Biochemist: The target is an AsnC family transcriptional regulator from Paracoccus: MRPVFVQFRCSPGKTYEVADAIYDREIVSELYSTSGDYDLLAKIYVPEDQDVGHYLSEKLFDIPHIVRTLTTMTFKAF

The starting design is an 85-residue minibinder: HNMTPEEEKLLAKLLELLKEAAKGADLQFGAKVAEKILEKIHVPMIIIVKYEQDKNGNSALEVTIEFADGSMKIVLKGSRSADDQ

Structure prediction before any mutation:
Amino acid sequence: MRPVFVQFRCSPGKTYEVADAIYDREIVSELYSTSGDYDLLAKIYVPEDQDVGHYLSEKLFDIPHIVRTLTTMTFKAF
Amino acid sequence: HNMTPEEEKLLAKLLELLKEAAKGADLQFGAKVAEKILEKIHVPMIIIVKYEQDKNGNSALEVTIEFADGSMKIVLKGSRSADDQ
Repeated sequence: MRPVFVQFRCSPGKTYEVADAIYDREIVSELYSTSGDYDLLAKIYVPEDQDVGHYLSEKLFDIPHIVRTLTTMTFKAF
Repeated sequence: HNMTPEEEKLLAKLLELLKEAAKGADLQFGAKVAEKILEKIHVPMIIIVKYEQDKNGNSALEVTIEFADGSMKIVLKGSRSADDQ
């Protein structure tokens, strides 16, 4: 499994509801509230044999109140 | 850095593929090409792939490659709107 970082912008007043929904998908190892352009930061483990975009969409597509996502993939840990 | 002429040619080809991935905002394709660069190009570097998506179906891909010695930094960007479908 590989780590992928996803940031979520949520509809106003909906961040806790979105966080609960993301956590219930049982794919998140770490979930934080953040300041700035996004409201949540998740560290999500994706199976290495899976298309990352498809996996995230399949697991998260039905969560309401997500306005925008930013997925960051990193390559080669130090 | 210690890039061979053969590695230079291969990197150029892989960068063209990354440009194609960015034009289509294709996260999976961009990620696969990035992995190939790290597998085949033996210069210490960082690659970061960022993929933005909104609820309207618009998406964007940004790939950054930076050599550890600071000799090269490459940023490839592209986006795809829902209307491009």

How does it sit?

Structural biologist: Its first strand pairs with a target strand, with backbone hydrogen bonds from binder Val49, Tyr51, Gln53 and loop residue Lys55 to target Met73, Thr71, Thr69 and Val67. Its second helix lies across target Val52, Met73 and Phe75. Every structure and binding effect we discuss is computed, not measured. Each mutant is built on and compared with the best design so far, the template.

Biochemist: What does K50R do?

Structural biologist: It is predicted to be neutral, so lysine stays. On the binder's strand, Lys50 only grazes target Leu70, Thr71 and Thr72. Arginine rests against Leu70 and Thr72, to no evident advantage.

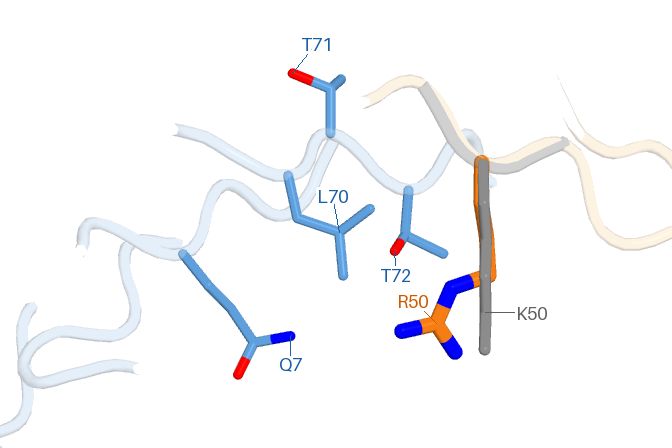
K50R beside target Gln7, Leu70, Thr71 and Thr72, with the old side chain gray, the new one orange and target residues blue. The close-ups each come from a single predicted structure, whose polar contacts are dashed; the text counts only contacts that most of the models share.

Biochemist: And K50H?

Structural biologist: The calculation disfavors it. Histidine reaches the same target residues as arginine, so the difference may lie in giving up a flexible, positively charged side chain.

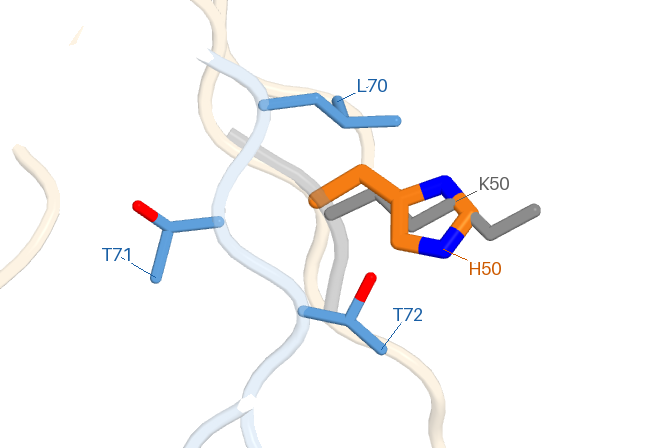
K50H beside target Leu70, Thr71 and Thr72.

Biochemist: What about K55R, in the loop?

Structural biologist: Predicted binding hardly changes. Arginine keeps the backbone bond to target Val67 and adds packing there, while binder Tyr51 loses its packing against target Thr71. Lysine stays.

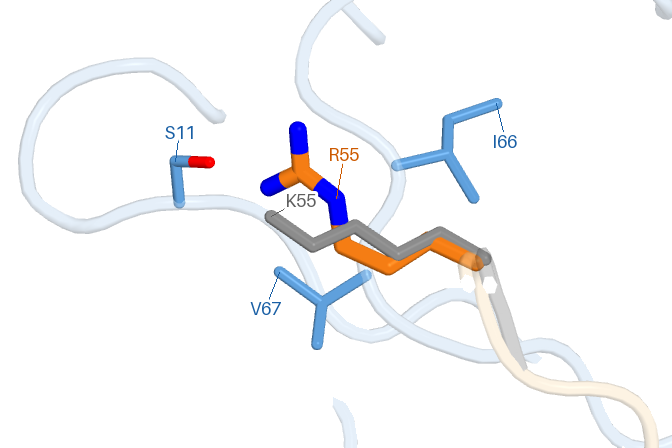
K55R near target Ser11, Ile66 and Val67.

Biochemist: And L27A, in the second helix?

Structural biologist: It is predicted to be neutral and is not kept. Leucine lies against target Val52 and Met73, whereas alanine just brushes Met73. Binder Glu35 loses its salt bridge to target Arg2, but new contacts with target Gly53 and Phe61 may compensate.

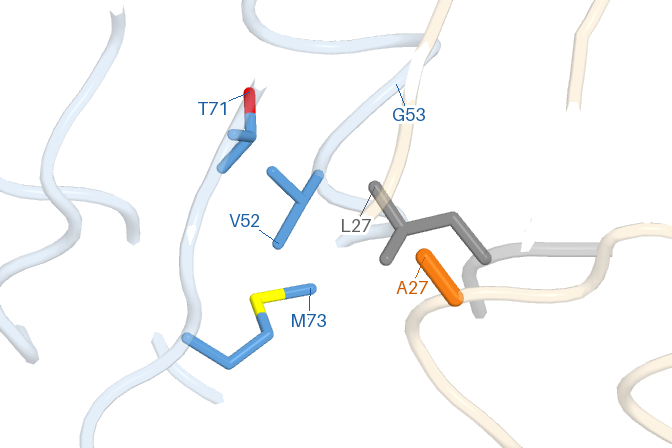
L27A near target Val52, Gly53 and Met73.

Biochemist: How do V49E and Y51N fare together?

Structural biologist: They are predicted to be strongly deleterious. Binder Val49 and Tyr51 normally contact target Phe75 and Thr71, and the mutant cannot be placed reliably. Burying a charge beside Phe75 is plausibly costly, though the two effects cannot be separated.

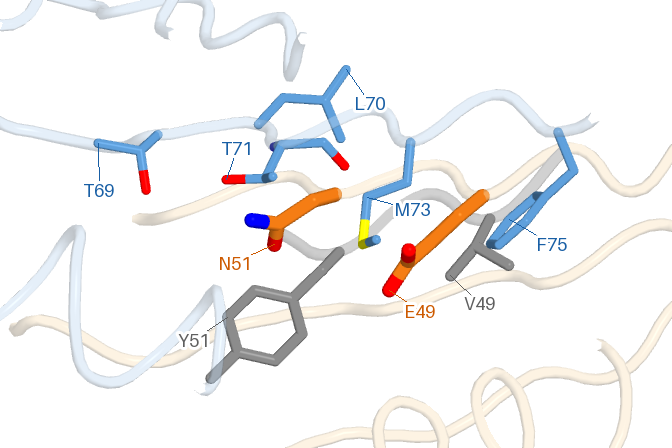
V49E and Y51N laid onto the template's pose, near target Thr71, Met73 and Phe75.

Biochemist: What happens with A34L?

Structural biologist: It is predicted to destabilize the complex greatly. Either residue reaches target Phe75 from the helix, but with leucine, binder Glu35 loses its packing on that ring, as does Tyr51 on target Thr71. The larger side chain probably crowds the site.

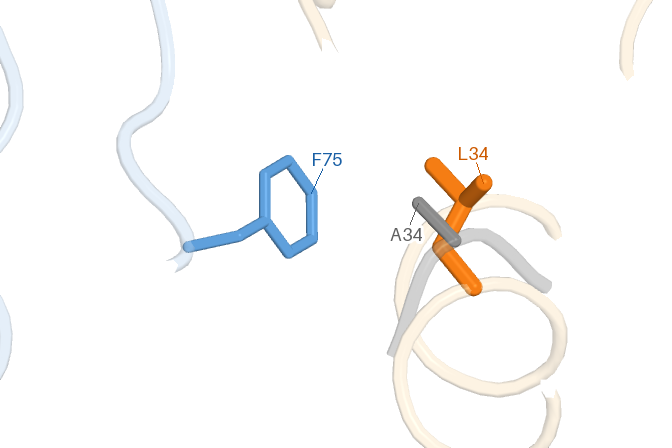
A34L beside target Phe75.

Biochemist: And V49W?

Structural biologist: The calculation heavily disfavors it and yields no trustworthy arrangement of the complex. Valine bonds to the backbone of target Met73 and sits against Phe75, where an indole may be too bulky.

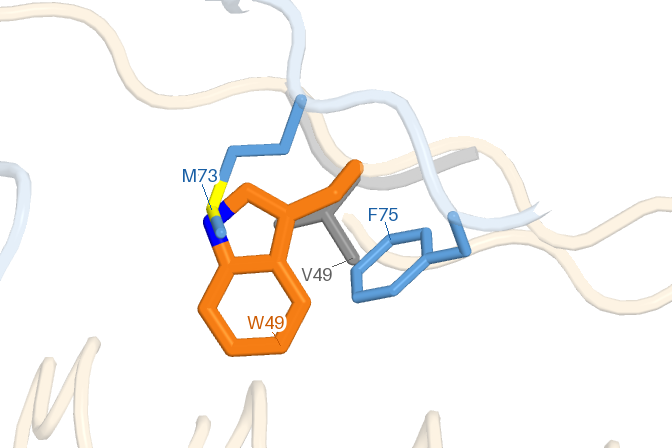
V49W with target Met73 and Phe75.

Biochemist: What about Q28F with E52L?

Structural biologist: The pair is predicted to weaken binding. On the helix, phenylalanine contacts target Gln50 and Asp51 but lacks glutamine's hydrogen bond to the Val52 backbone. On the strand, leucine touches target Leu70, giving up glutamate's hydrogen bond to Tyr38 and salt bridge to Arg68. Either polar loss could matter.

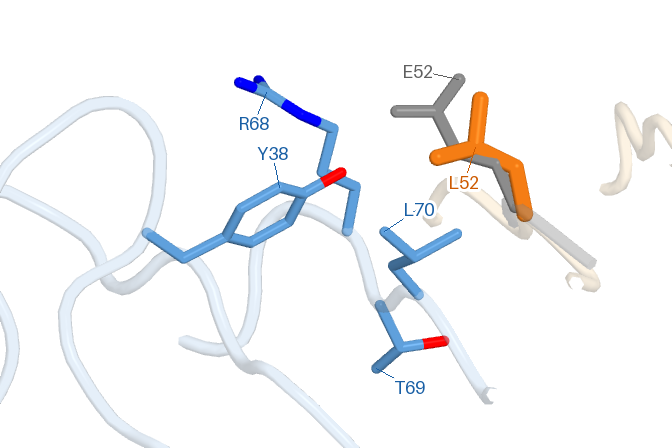
E52L among target Tyr38, Arg68 and Leu70.

Biochemist: And I47K, on the strand?

Structural biologist: It is predicted to be highly deleterious. Lysine still meets target Phe75, but the binder's helix contacts rearrange, with Ala34 leaving that ring and Glu39 joining it. A charge seems poorly suited to this hydrophobic cluster.

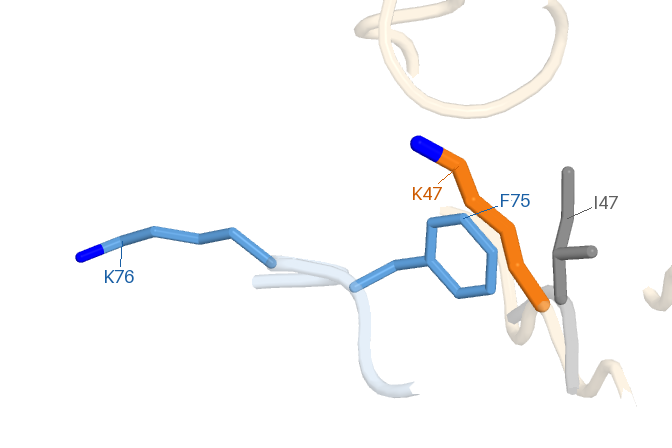
I47K beside target Phe75 and Lys76.

Biochemist: What does Q53L do?

Structural biologist: It is predicted to strengthen binding, and this mutant replaces the starting design as the template. Both residues make the same backbone bonds to target Thr69, so the contacts do not explain the gain.

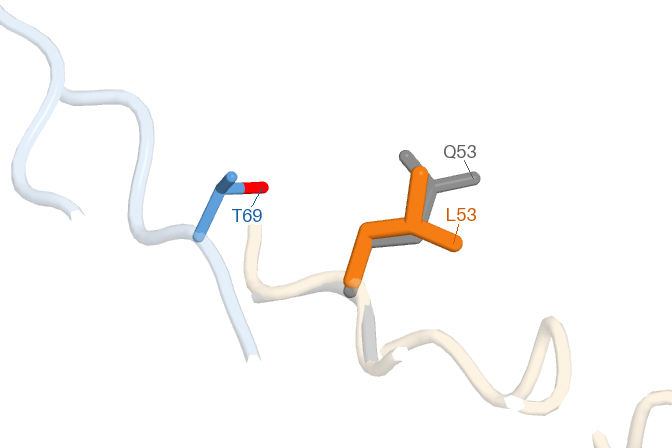
Q53L beside target Thr69.

Biochemist: How about K50Y?

Structural biologist: The calculation strongly disfavors it. In this template lysine contacts target Thr72, and tyrosine adds Leu70. Taken with histidine and arginine, this suggests that a flexible cation suits the position better than a ring.

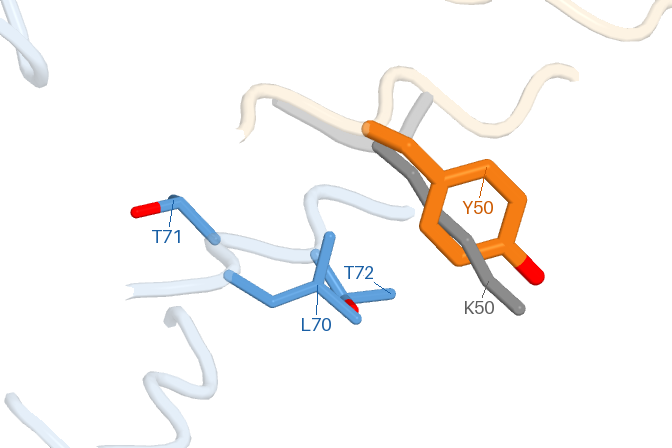
K50Y with target Leu70, Thr71 and Thr72.

Biochemist: And I47R?

Structural biologist: It is predicted to weaken binding sharply, with no dependable model of the complex. As with lysine, the likely problem is a charge where isoleucine covers target Phe75.

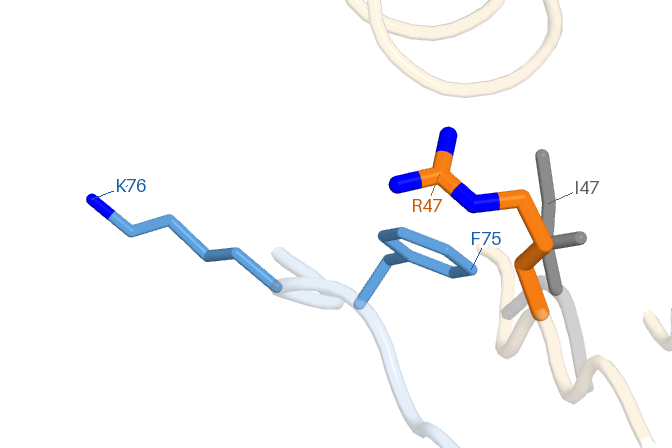
I47R near target Phe75 and Lys76.

Biochemist: What about A31I, on the helix?

Structural biologist: It is predicted to be beneficial and joins the template. Alanine touches target Met73 and Phe75, and isoleucine also reaches Val52, apparently filling spare hydrophobic space. Binder Met45 gains a backbone bond to target Ala77, although binder Leu27 and Tyr51 lose some packing.

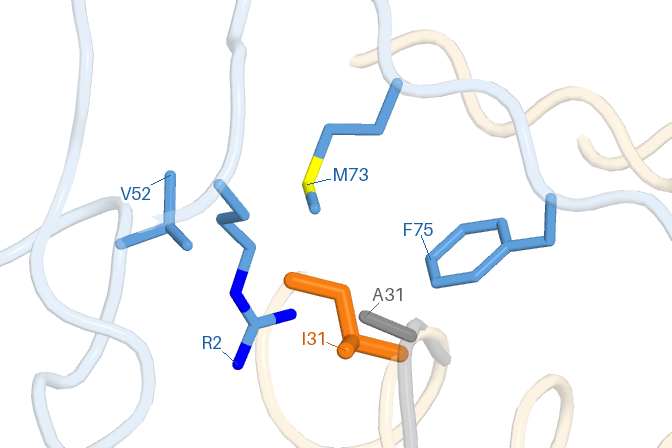
A31I among target Arg2, Val52, Met73 and Phe75.

Biochemist: And I46A with E52R?

Structural biologist: Together they are predicted to be neutral, so the template stands. Alanine retains isoleucine's contact with target Phe78, while arginine forfeits the bonds to target Tyr38 and Arg68. Those bonds may be dispensable, or the substitutions may offset each other.

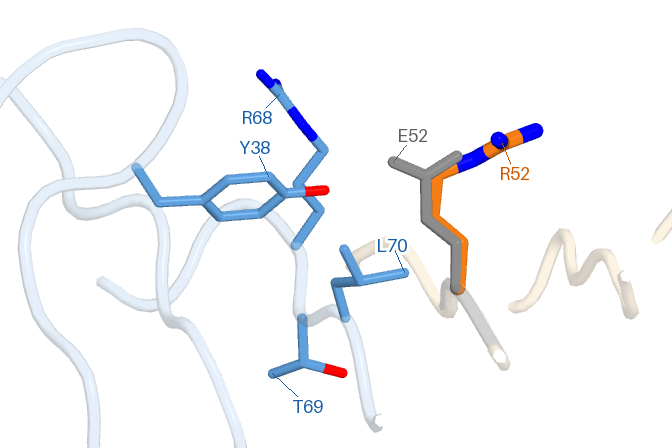
E52R near target Tyr38, Arg68 and Leu70.

Biochemist: How does V49Y fare?

Structural biologist: It is predicted to destabilize the complex severely. Tyrosine keeps valine's contacts with target Met73 and Phe75, but binder Glu35 comes off Phe75. As with tryptophan, size is the likely difficulty.

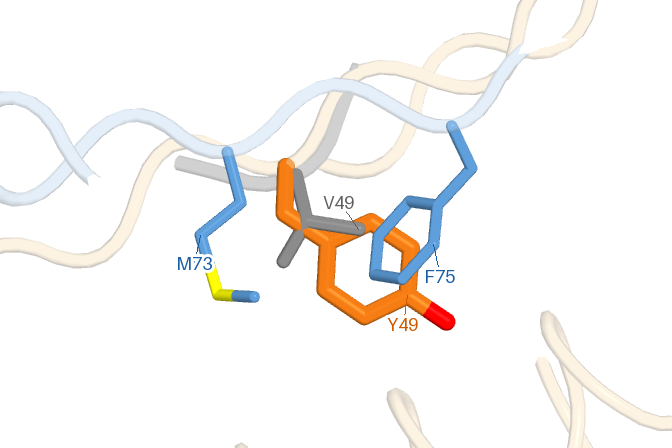
V49Y beside target Met73 and Phe75.

Biochemist: What about I47W with K50Q?

Structural biologist: That pair is strongly disfavored by the calculation. Tryptophan preserves the backbone bond and packing with target Phe75, and glutamine adds a hydrogen bond to target Thr72, yet binder Glu35 again loses Phe75. Either the added bulk or the lost charge could be responsible.

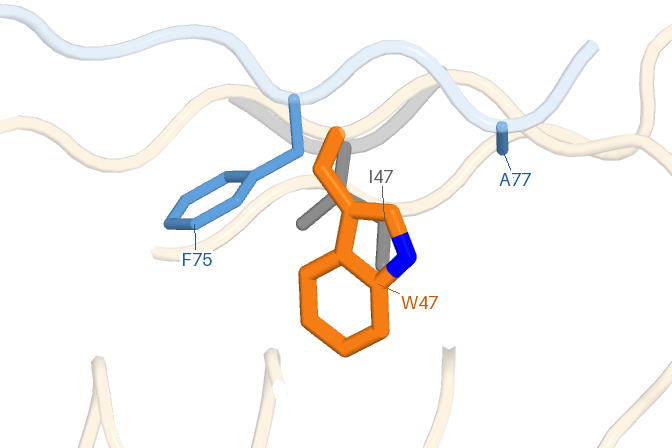
I47W beside target Phe75 and Ala77.

Biochemist: And L38I with I46T?

Structural biologist: They are predicted to stabilize the complex, and both enter the template. On the helix, isoleucine adds target Lys76 to leucine's contacts with Phe75 and Ala77. On the strand, threonine lets go of target Phe78 and only skims Thr74 through Lys76. Neither can be credited alone.

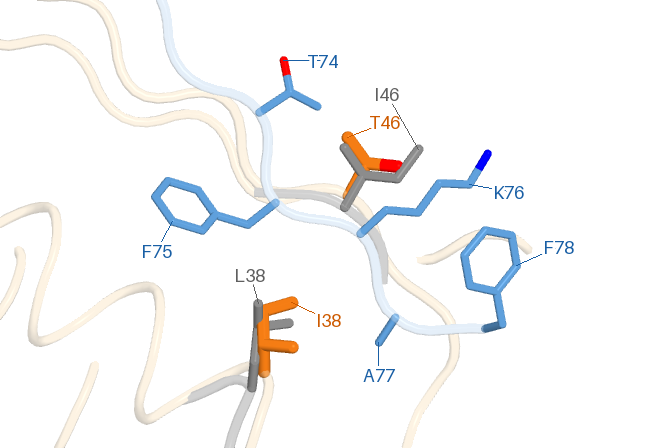
L38I and I46T along target Thr74 through Phe78.

Biochemist: What does I38H do?

Structural biologist: It is predicted to be deleterious. Histidine hydrogen-bonds to the backbone of target Lys76 but loses Ala77, and binder Ile31 loses target Phe75. The new bond seemingly cannot repay the lost packing.

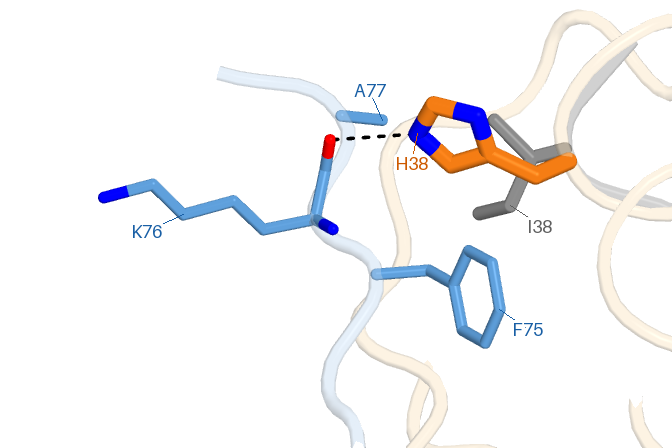
I38H beside target Phe75, Lys76 and Ala77.

Biochemist: And I31V with V49F?

Structural biologist: The combination is predicted to weaken binding. Binder Val31 no longer reaches target Val52, while Phe49 keeps the contacts with target Met73 and Phe75. Lost helix packing, a crowding ring, or both may contribute.

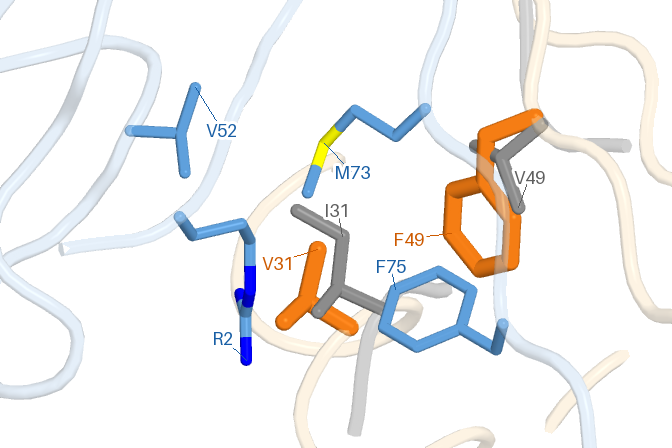
I31V and V49F among target Arg2, Val52, Met73 and Phe75.

Biochemist: Which design comes out best overall?

Structural biologist: The one carrying A31I, L38I, I46T and Q53L, which the calculation favors far above the start and models with a confident interface: HNMTPEEEKLLAKLLELLKEAAKGADLQFGIKVAEKIIEKIHVPMTIIVKYELDKNGNSALEVTIEFADGSMKIVLKGSRSADDQ

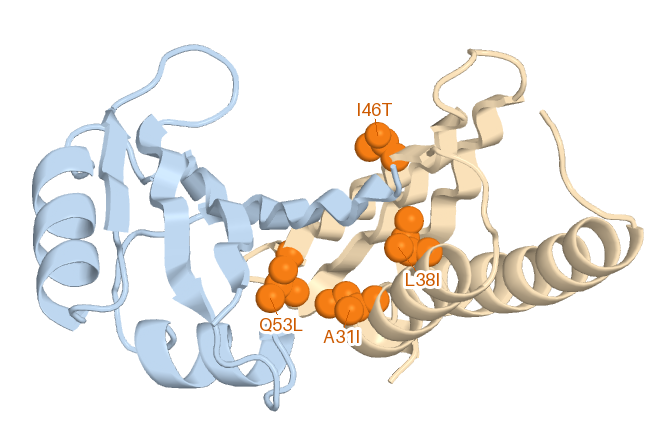
The final complex, with the target pale blue, the binder pale orange and side chains that differ from the start as orange spheres.

Biochemist: So what does this target want from a binder?

Structural biologist: The predictions favor a strand paired along target Val67 to Ala77, with a snug aliphatic cluster around target Phe75. On the binder, that means isoleucine at 31, 38 and 47, a small alanine at 34 and valine at 49. They also favor leucine at 53 and lysine or arginine at 50. Binder Gln28, Glu35 and Glu52 supply polar contacts, though none is shown to be essential by itself. The calculation disfavors positive charge at 47, leucine's bulk at 34, histidine at 38 and aromatic rings at 49 or 50, even when they add a contact.